Reading a minibinder interface, substitution by substitution

A glutamate near the end of a helix, beside two small alanines, is the landmark of this site on a putative bacterial pterin-4-alpha-carbinolamine dehydratase. Facing it is an 85-residue minibinder. All structures and effects on binding described here are computed estimates, not measurements.

Target sequence: MADKGLATDTEIQAALAELPGWKRQNNSLQKTFDLKGFKAAMAFAGTVGELADRADHHPDILIQFHKVTITTSSHDKGGITDRDFRLARQIEAAAKDQMA

Starting binder: SMSKEEEIKSSVEFLKEAIKRAKEKGLSKKEIIKRIERFMANGPYNPALLKELIKNLGKEKAIELYRKYYGEKGEYIVKLVEKEQ

Co-folded model of the target and the binder:
Amino acid sequence: MADKGLATDTEIQAALAELPGWKRQNNSLQKTFDLKGFKAAMAFAGTVGELADRADHHPDILIQFHKVTITTSSHDKGGITDRDFRLARQIEAAAKDQMA
Amino acid sequence: SMSKEEEIKSSVEFLKEAIKRAKEKGLSKKEIIKRIERFMANGPYNPALLKELIKNLGKEKAIELYRKYYGEKGEYIVKLVEKEQ
């Protein structure tokens, strides 16, 4: 599959099986991370920002005190693509490092 | 684009590949079951899935999960499987 094609419902279902806590919402992938305080939440959001810049693919990042909600979609395609799956996996890897 | 029947079969193939990847990574049976549960929770009713679950989990566990996630929608197929064995 090309890097730019819209994912099917089945592809999204399969990807979510490997992405604990992520859900499909409004043509996007979304997860809320619960960090140990505001400074940890800000640090995690910064890490996500660096990942997004390197991937040239930018999510919405919402910080609510100790919670960070990440929402990713491919706006130029009007839905979810493999770029969203890849970003979500990178965010998960970073979360393991910061929450350990 | 794919028909509904093709999506149902493709969905089963995606689950098979996800289980294969999990086994190759050395994930425990519990972790594999969690992946199966997330797969079922995040998709529509799939009448073709019970057979694949039986292959991976055995009949009793497969029926348990099928009922948990599909409820009454899945009962006809569950009853057919219970009747055959």
């Amino acid at each position: 599959m090309a890097d730019k094609g819209l994912a099917t419902d089945t592809e999204i279902q399969a990807a979510l099986a490997e992405l604990p806590g992520w859900k499909r919402q409004n043509n996007s992938l979304q997860k809320t991370f619960d960090l140990k305080g505001f400074k940890a939440a800000m640090a995690f959001a910064g890490t996500v920002g660096e990942l997004a810049d390197r991937a040239d693919h930018h999510p919405d990042i919402l910080i609510q005190f100790h919670k960070v909600t990440i929402t990713t979609s491919s706006h130029d395609k009007g839905g979810i693509t493999d770029r969203d799956f890849r970003l979500a996996r990178q965010i998960e890897a970073a979360a393991k490092d910061q929450m350990a | 684009s794919m028909s509904k029947e093709e999506e149902i079969k493709s969905s089963v193939e995606f689950l098979k590949e996800a289980i294969k990847r999990a086994k190759e990574k050395g994930l425990s049976k519990k972790e594999i079951i969690k992946r199966i549960e997330r797969f079922m929770a995040n998709g529509p009713y799939n009448p073709a899935l019970l057979k694949e679950l039986i292959k991976n989990l055995g009949k009793e566990k497969a029926i348990e999960l099928y009922r948990k996630y599909y409820g009454e929608k899945g009962e006809y197929i569950v009853k057919l499987v219970e009747k055959e064995q």

From the binder's first helix, Ser11 hydrogen-bonds to target Gln13, Phe14 rests on target Thr10 and Ala14, and Arg21 forms a salt bridge with that glutamate, Glu18. From its second helix, Arg35 also pairs with Glu18, Arg38 lies against target Ala17 and Pro20, Phe39 covers target Gln13, Ala14 and Ala17, and Asn42 meets target Leu16. Each round is compared with the baseline, the best design so far.

Q: After F39Y/P44R, does the binder bind the target more or less avidly?

A: Less avidly, the prediction suggests. Binder Phe39 sits centrally on the target helix, while Pro44, in a binder loop, only grazes target Gln13. The variant cannot be placed reliably, and this round alone cannot divide the blame.

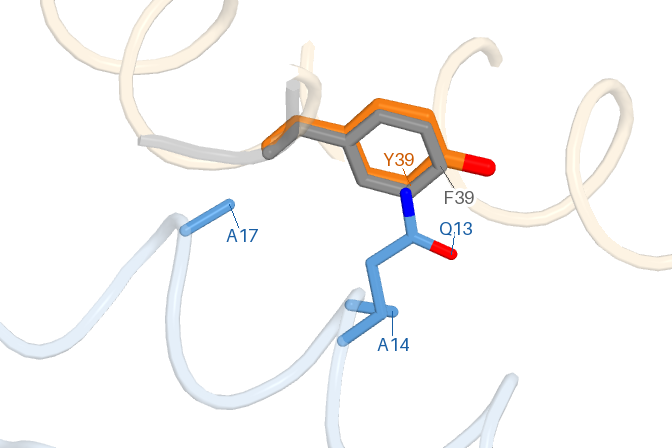
F39Y, with the old side chain gray, the new one orange, and target Gln13, Ala14 and Ala17 blue. In every panel, a dashed line is a polar contact in that particular model; only those that persist from model to model count as bonds in the text.

Q: Does the F39H variant retain less affinity for the target than the baseline?

A: Yes, it is predicted to retain far less. Histidine offers a smaller, more polar ring, which probably suits the methyl groups of target Ala14 and Ala17 poorly. No dependable bound arrangement emerges.

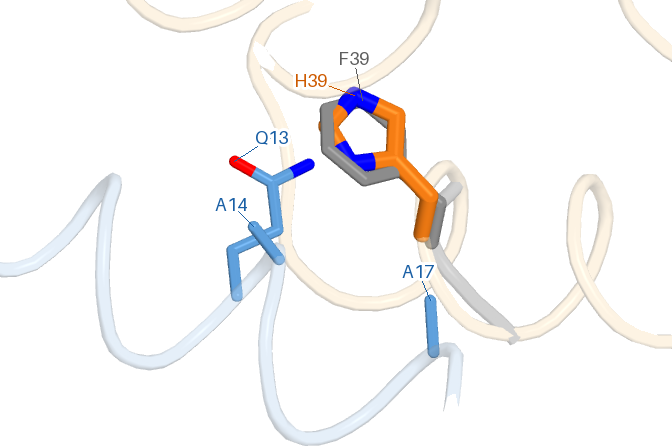
F39H laid onto the baseline pose, with target Gln13, Ala14 and Ala17.

Q: Does F14A/F39V reduce the binder's affinity for the target?

A: Yes, computed affinity falls sharply. Both binder rings around target Ala14 give way to smaller side chains, and the docking becomes uncertain. Lost nonpolar surface is a likely cause, though neither substitution is tested alone.

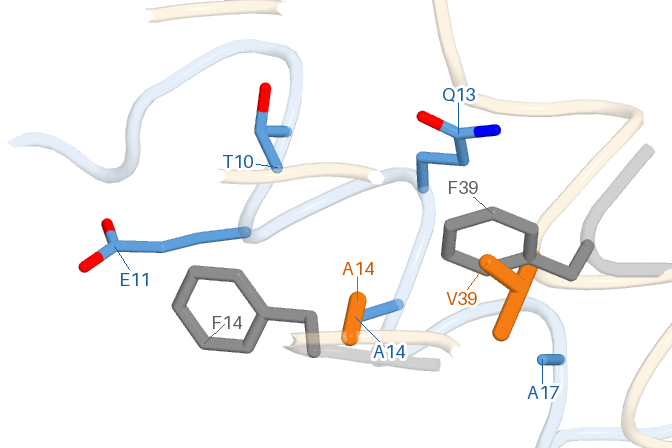
F14A/F39V laid onto the baseline pose, with target Thr10, Glu11, Gln13, Ala14 and Ala17.

Q: Does E7R/R21K hurt or help binding?

A: Neither, as modelled, so the baseline stays. Binder position 7 only brushes target Thr10 with either charge. Binder Lys21 remains positive but loses the salt bridge that arginine makes to target Glu18. The contacts do not explain why that loss goes unpunished.

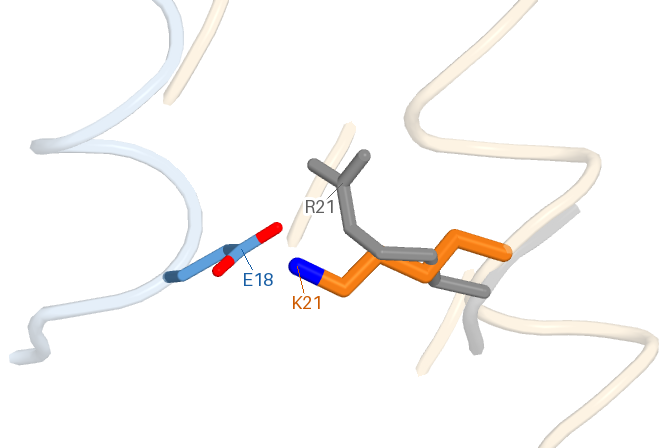
R21K beside target Glu18.

Q: Is the F39Y variant expected to keep, gain or lose binding?

A: It is expected to lose binding, even without P44R. Tyrosine adds only a hydroxyl to the binder ring lying over target Gln13, Ala14 and Ala17, yet the complex is no longer well defined. Perhaps this snug patch offers the hydroxyl neither room nor a partner.

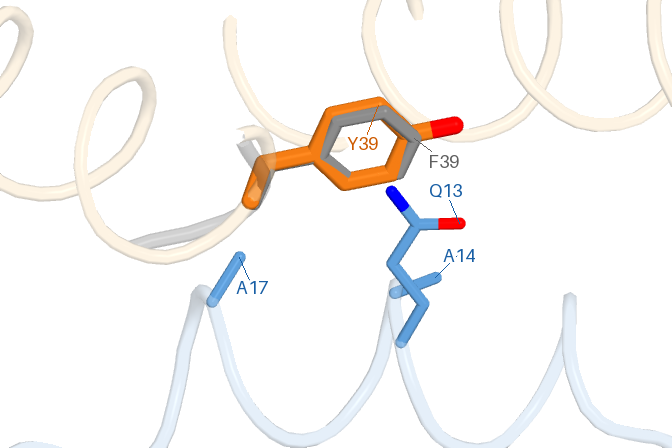
F39Y beside target Gln13, Ala14 and Ala17.

Q: After S11A/F39M, does the binder hold the target more or less avidly?

A: Far less avidly, by prediction. The binder gives up the Ser11 hydroxyl near target Gln13 and trades its rigid Phe39 ring for a flexible chain, leaving no trustworthy pose. Earlier rounds cast suspicion on the ring's loss, but the pair does not isolate it.

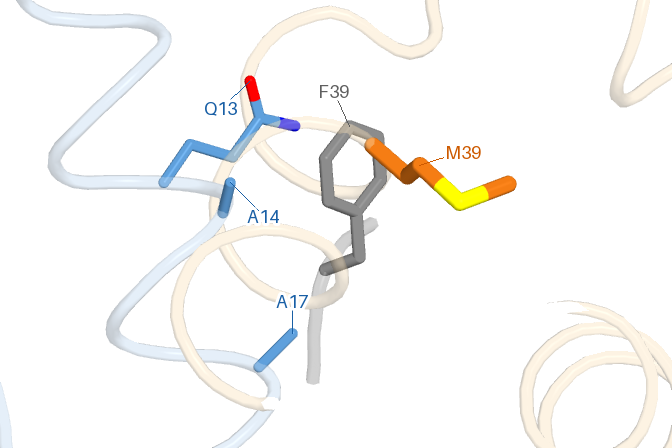
F39M laid onto the baseline pose, with target Gln13, Ala14 and Ala17.

Q: Does the R35V variant retain less affinity than the baseline?

A: No, it is predicted to hold more, and R35V enters the baseline. Binder Val35 gives up the salt bridge to target Glu18 and leans on target Ala17. Elsewhere, binder Ala18 settles against Glu18, and binder Ser11 loses its hydrogen bond to target Gln13. The new packing may outweigh the lost polar contacts.

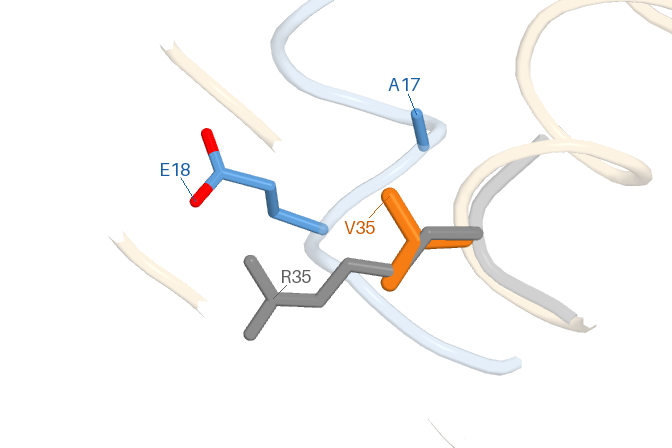
R35V beside target Ala17 and Glu18.

Q: Does R38Y reduce the binder's affinity?

A: Yes, modelled affinity drops steeply. Binder Arg38 lies along target Ala17 and Pro20 and hydrogen-bonds to the Ala17 backbone. Exposed carbonyls at a helix end suit arginine, and a stiff, neutral tyrosine probably cannot reach them in the same way. Its own placement is uncertain.

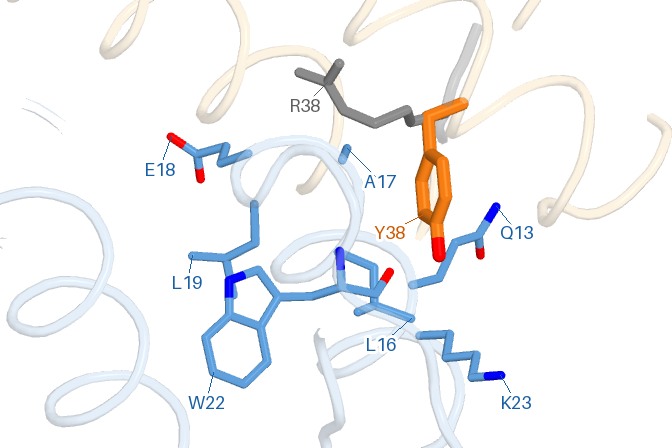
R38Y laid onto the baseline pose, with target Gln13, Leu16, Ala17, Glu18 and neighbours.

Q: Does S11A hurt or help binding?

A: It helps greatly in the prediction, and joins R35V in the baseline. Binder Ser11 by now only skims target Thr10 and Gln13, as does alanine, so contacts do not explain the gain. Alanine favors helices, and may also spare the cost of sheltering an unpaired hydroxyl.

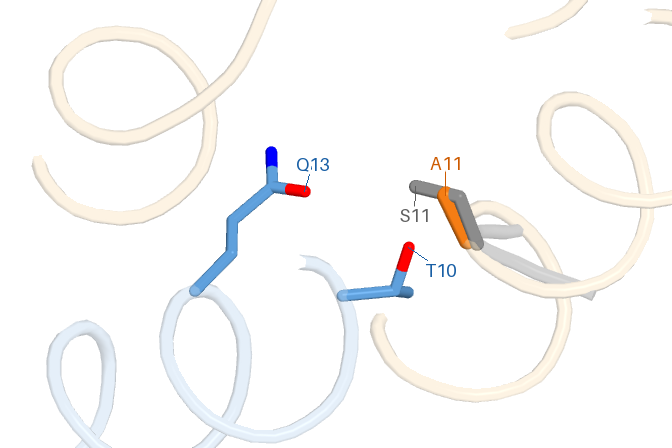
S11A beside target Thr10 and Gln13.

Q: Should we expect the V35R variant to keep, gain or lose binding?

A: It is predicted to lose binding. Binder Arg35 recovers its salt bridge with target Glu18 but surrenders valine's contact with target Ala17. In these surroundings the nonpolar contact again appears more valuable, and Val35 stays.

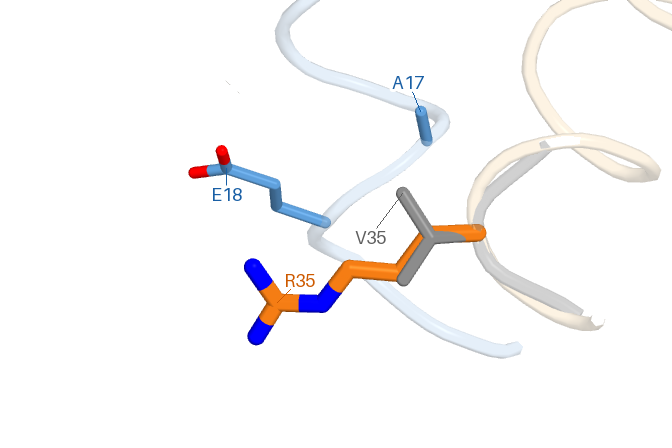
V35R beside target Ala17 and Glu18.

Q: After A18V, does the binder bind more or less avidly?

A: Much less avidly, as computed. Binder Ala18 fits against target Glu18, whereas valine finds no consistent contact and the binder shifts position. The branched side chain may be too bulky for the space this baseline leaves.

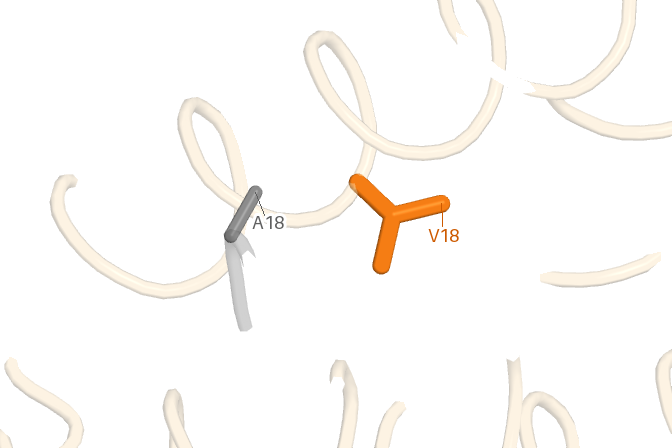
A18V with the old binder laid onto the new pose, and no target residue near enough to draw.

Q: Does the S10E/A18V variant retain less affinity than the baseline?

A: Yes, far less is predicted. Binder Ser10, lightly touching target Thr10, becomes charged, while valine again replaces the alanine against target Glu18. No reliable complex results. Since A18V is costly alone, this pair says little about S10E.

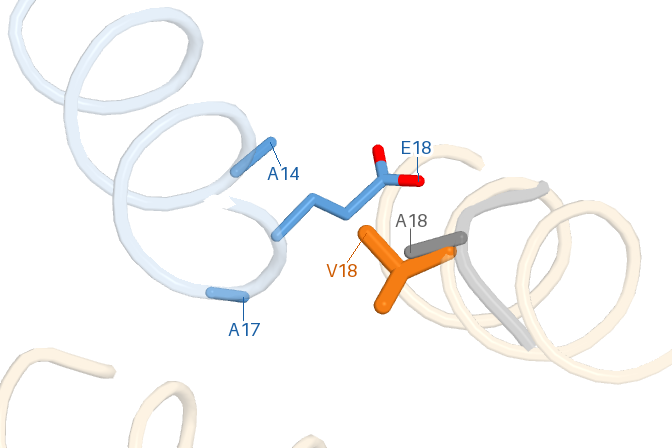
A18V laid onto the baseline pose, with target Ala14, Ala17 and Glu18.

Q: Does S10E alone reduce affinity?

A: Yes, predicted affinity decreases greatly. Either residue at binder position 10 makes only glancing contact with target Thr10, so the contacts offer no explanation. Repulsion from acidic target residues such as Glu11 is one possibility.

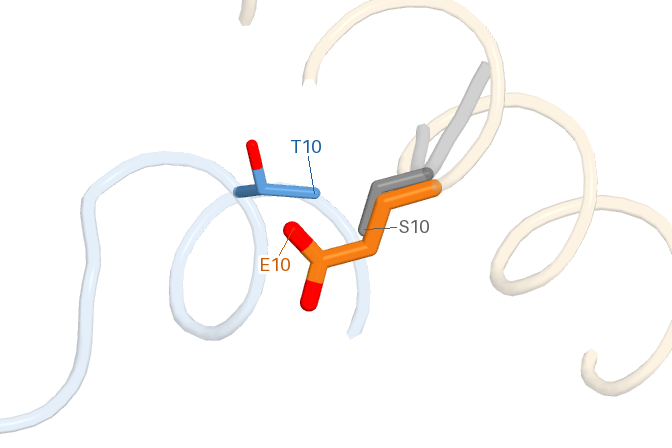
S10E beside target Thr10.

Q: Does F39I hurt or help binding?

A: It hurts badly, as modelled, and leaves the binder's placement in doubt. Isoleucine is nonpolar, so greasiness alone seems insufficient over target Gln13, Ala14 and Ala17. The flat shape of phenylalanine probably matters too.

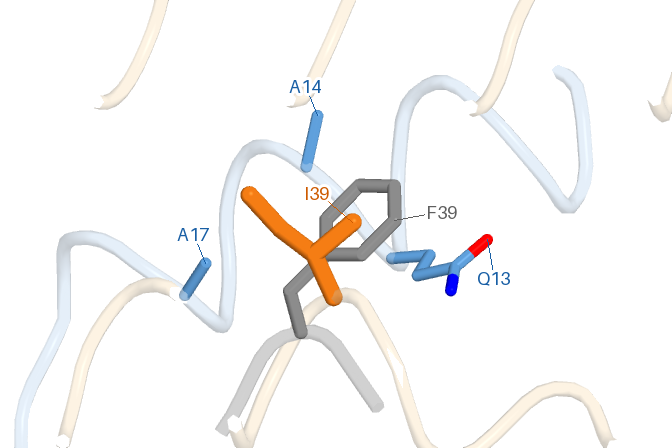
F39I laid onto the baseline pose, with target Gln13, Ala14 and Ala17.

Q: Is the R21E variant expected to keep, gain or lose binding?

A: A large loss is expected. Binder Arg21 pairs with target Glu18, and glutamate would set two negative charges together; no convincing pose is found. Because lysine is tolerated in E7R/R21K without the bridge, repulsion is a likelier cause than the missing bridge itself.

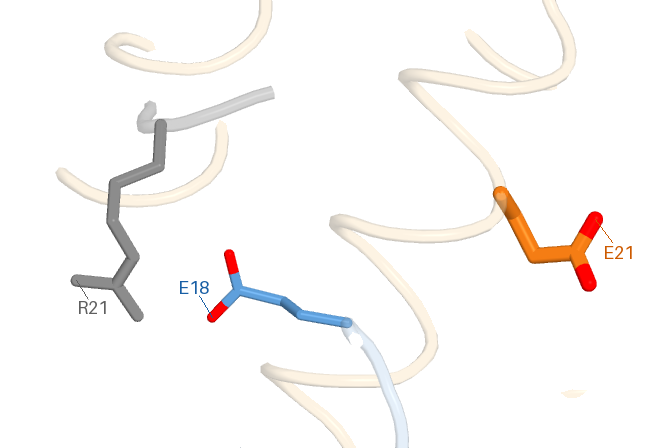
R21E laid onto the baseline pose, with target Glu18.

Q: After V35L/F39M, does the binder bind more or less avidly?

A: Far less avidly, the prediction says. Binder Val35 and Phe39 both touch target Ala17, and their replacements yield no settled arrangement. Leucine is not tested alone, but the result fits the poor showing of every variant lacking Phe39.

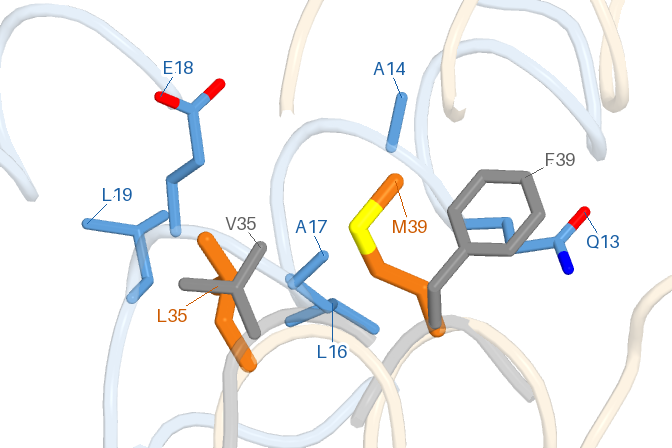
V35L/F39M laid onto the baseline pose, with target Gln13, Ala14, Ala17, Glu18 and neighbours.

Q: Does the A18V/V35R variant retain less affinity than the baseline?

A: No, it is predicted to hold more, and both substitutions are carried forward, although each alone does harm. Binder Val18 now spans target Ala14, Ala17 and Glu18, while binder Arg35 restores its salt bridge to Glu18. Two valines may compete for the space over Ala17; with arginine reaching toward the glutamate instead, Val18 could have room to settle.

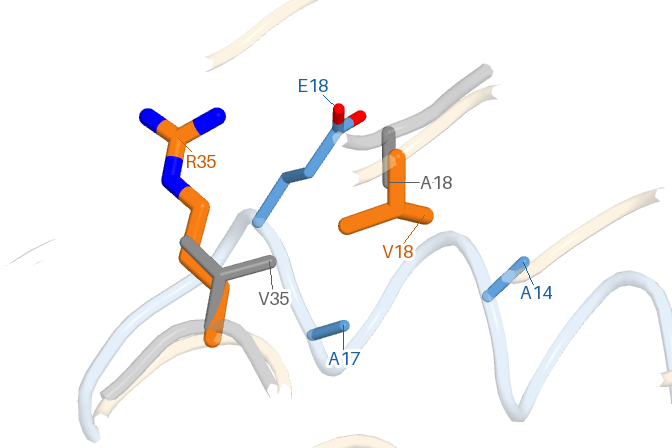
A18V/V35R beside target Ala14, Ala17 and Glu18.

Q: Does F14H reduce the binder's affinity?

A: No, computed affinity stays about level, and the baseline keeps Phe14. Histidine covers the same target residues, Thr10, Glu11 and Ala14, and binder Ser10 gains a hydrogen bond to Thr10. This partly polar patch seems to accept a ring that binder position 39 does not.

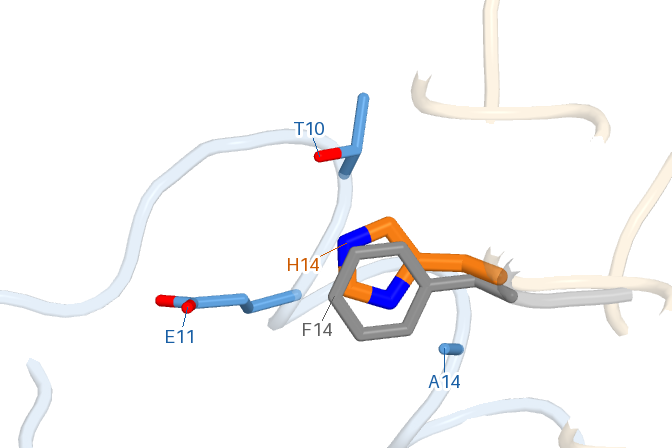
F14H beside target Thr10, Glu11 and Ala14.

The best design overall is the starting binder with S11A/A18V, position 35 having returned to arginine. It is predicted to bind far better than the start, with a confidently modelled interface.

Final binder: SMSKEEEIKSAVEFLKEVIKRAKEKGLSKKEIIKRIERFMANGPYNPALLKELIKNLGKEKAIELYRKYYGEKGEYIVKLVEKEQ

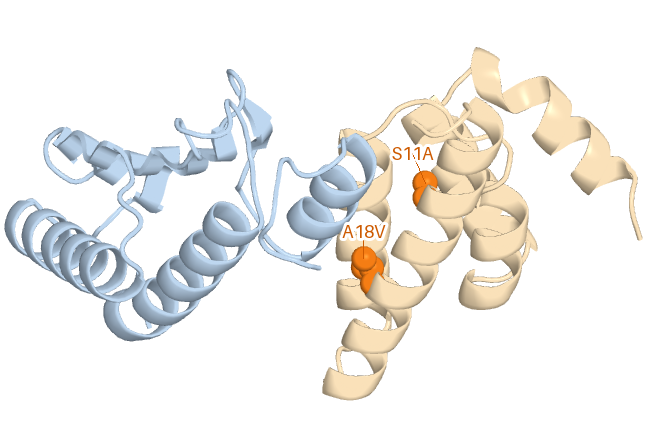
The whole final complex, with the target pale blue, the binder pale orange and side chains that differ from the start as orange spheres.

Against this target, the predictions favor close nonpolar cover for its Ala14 and Ala17. Binder position 39 needs phenylalanine, since variants with polar rings or aliphatic chains there all fare worse, while position 14 accepts phenylalanine or histidine. Binder positions 18 and 35 are best chosen together: Val18 with Arg35 leads, Ala18 with Val35 follows, and two valines should be avoided.

Around that core, the predictions favor binder Arg38 at the target's Ala17 backbone, positive side chains at binder positions 21 and 35 facing target Glu18, and alanine over serine at binder position 11. Binder Asn42 rests on target Gln13 and Leu16, with alternatives untested. They argue against tyrosine at binder position 38 and glutamate at binder positions 10 or 21.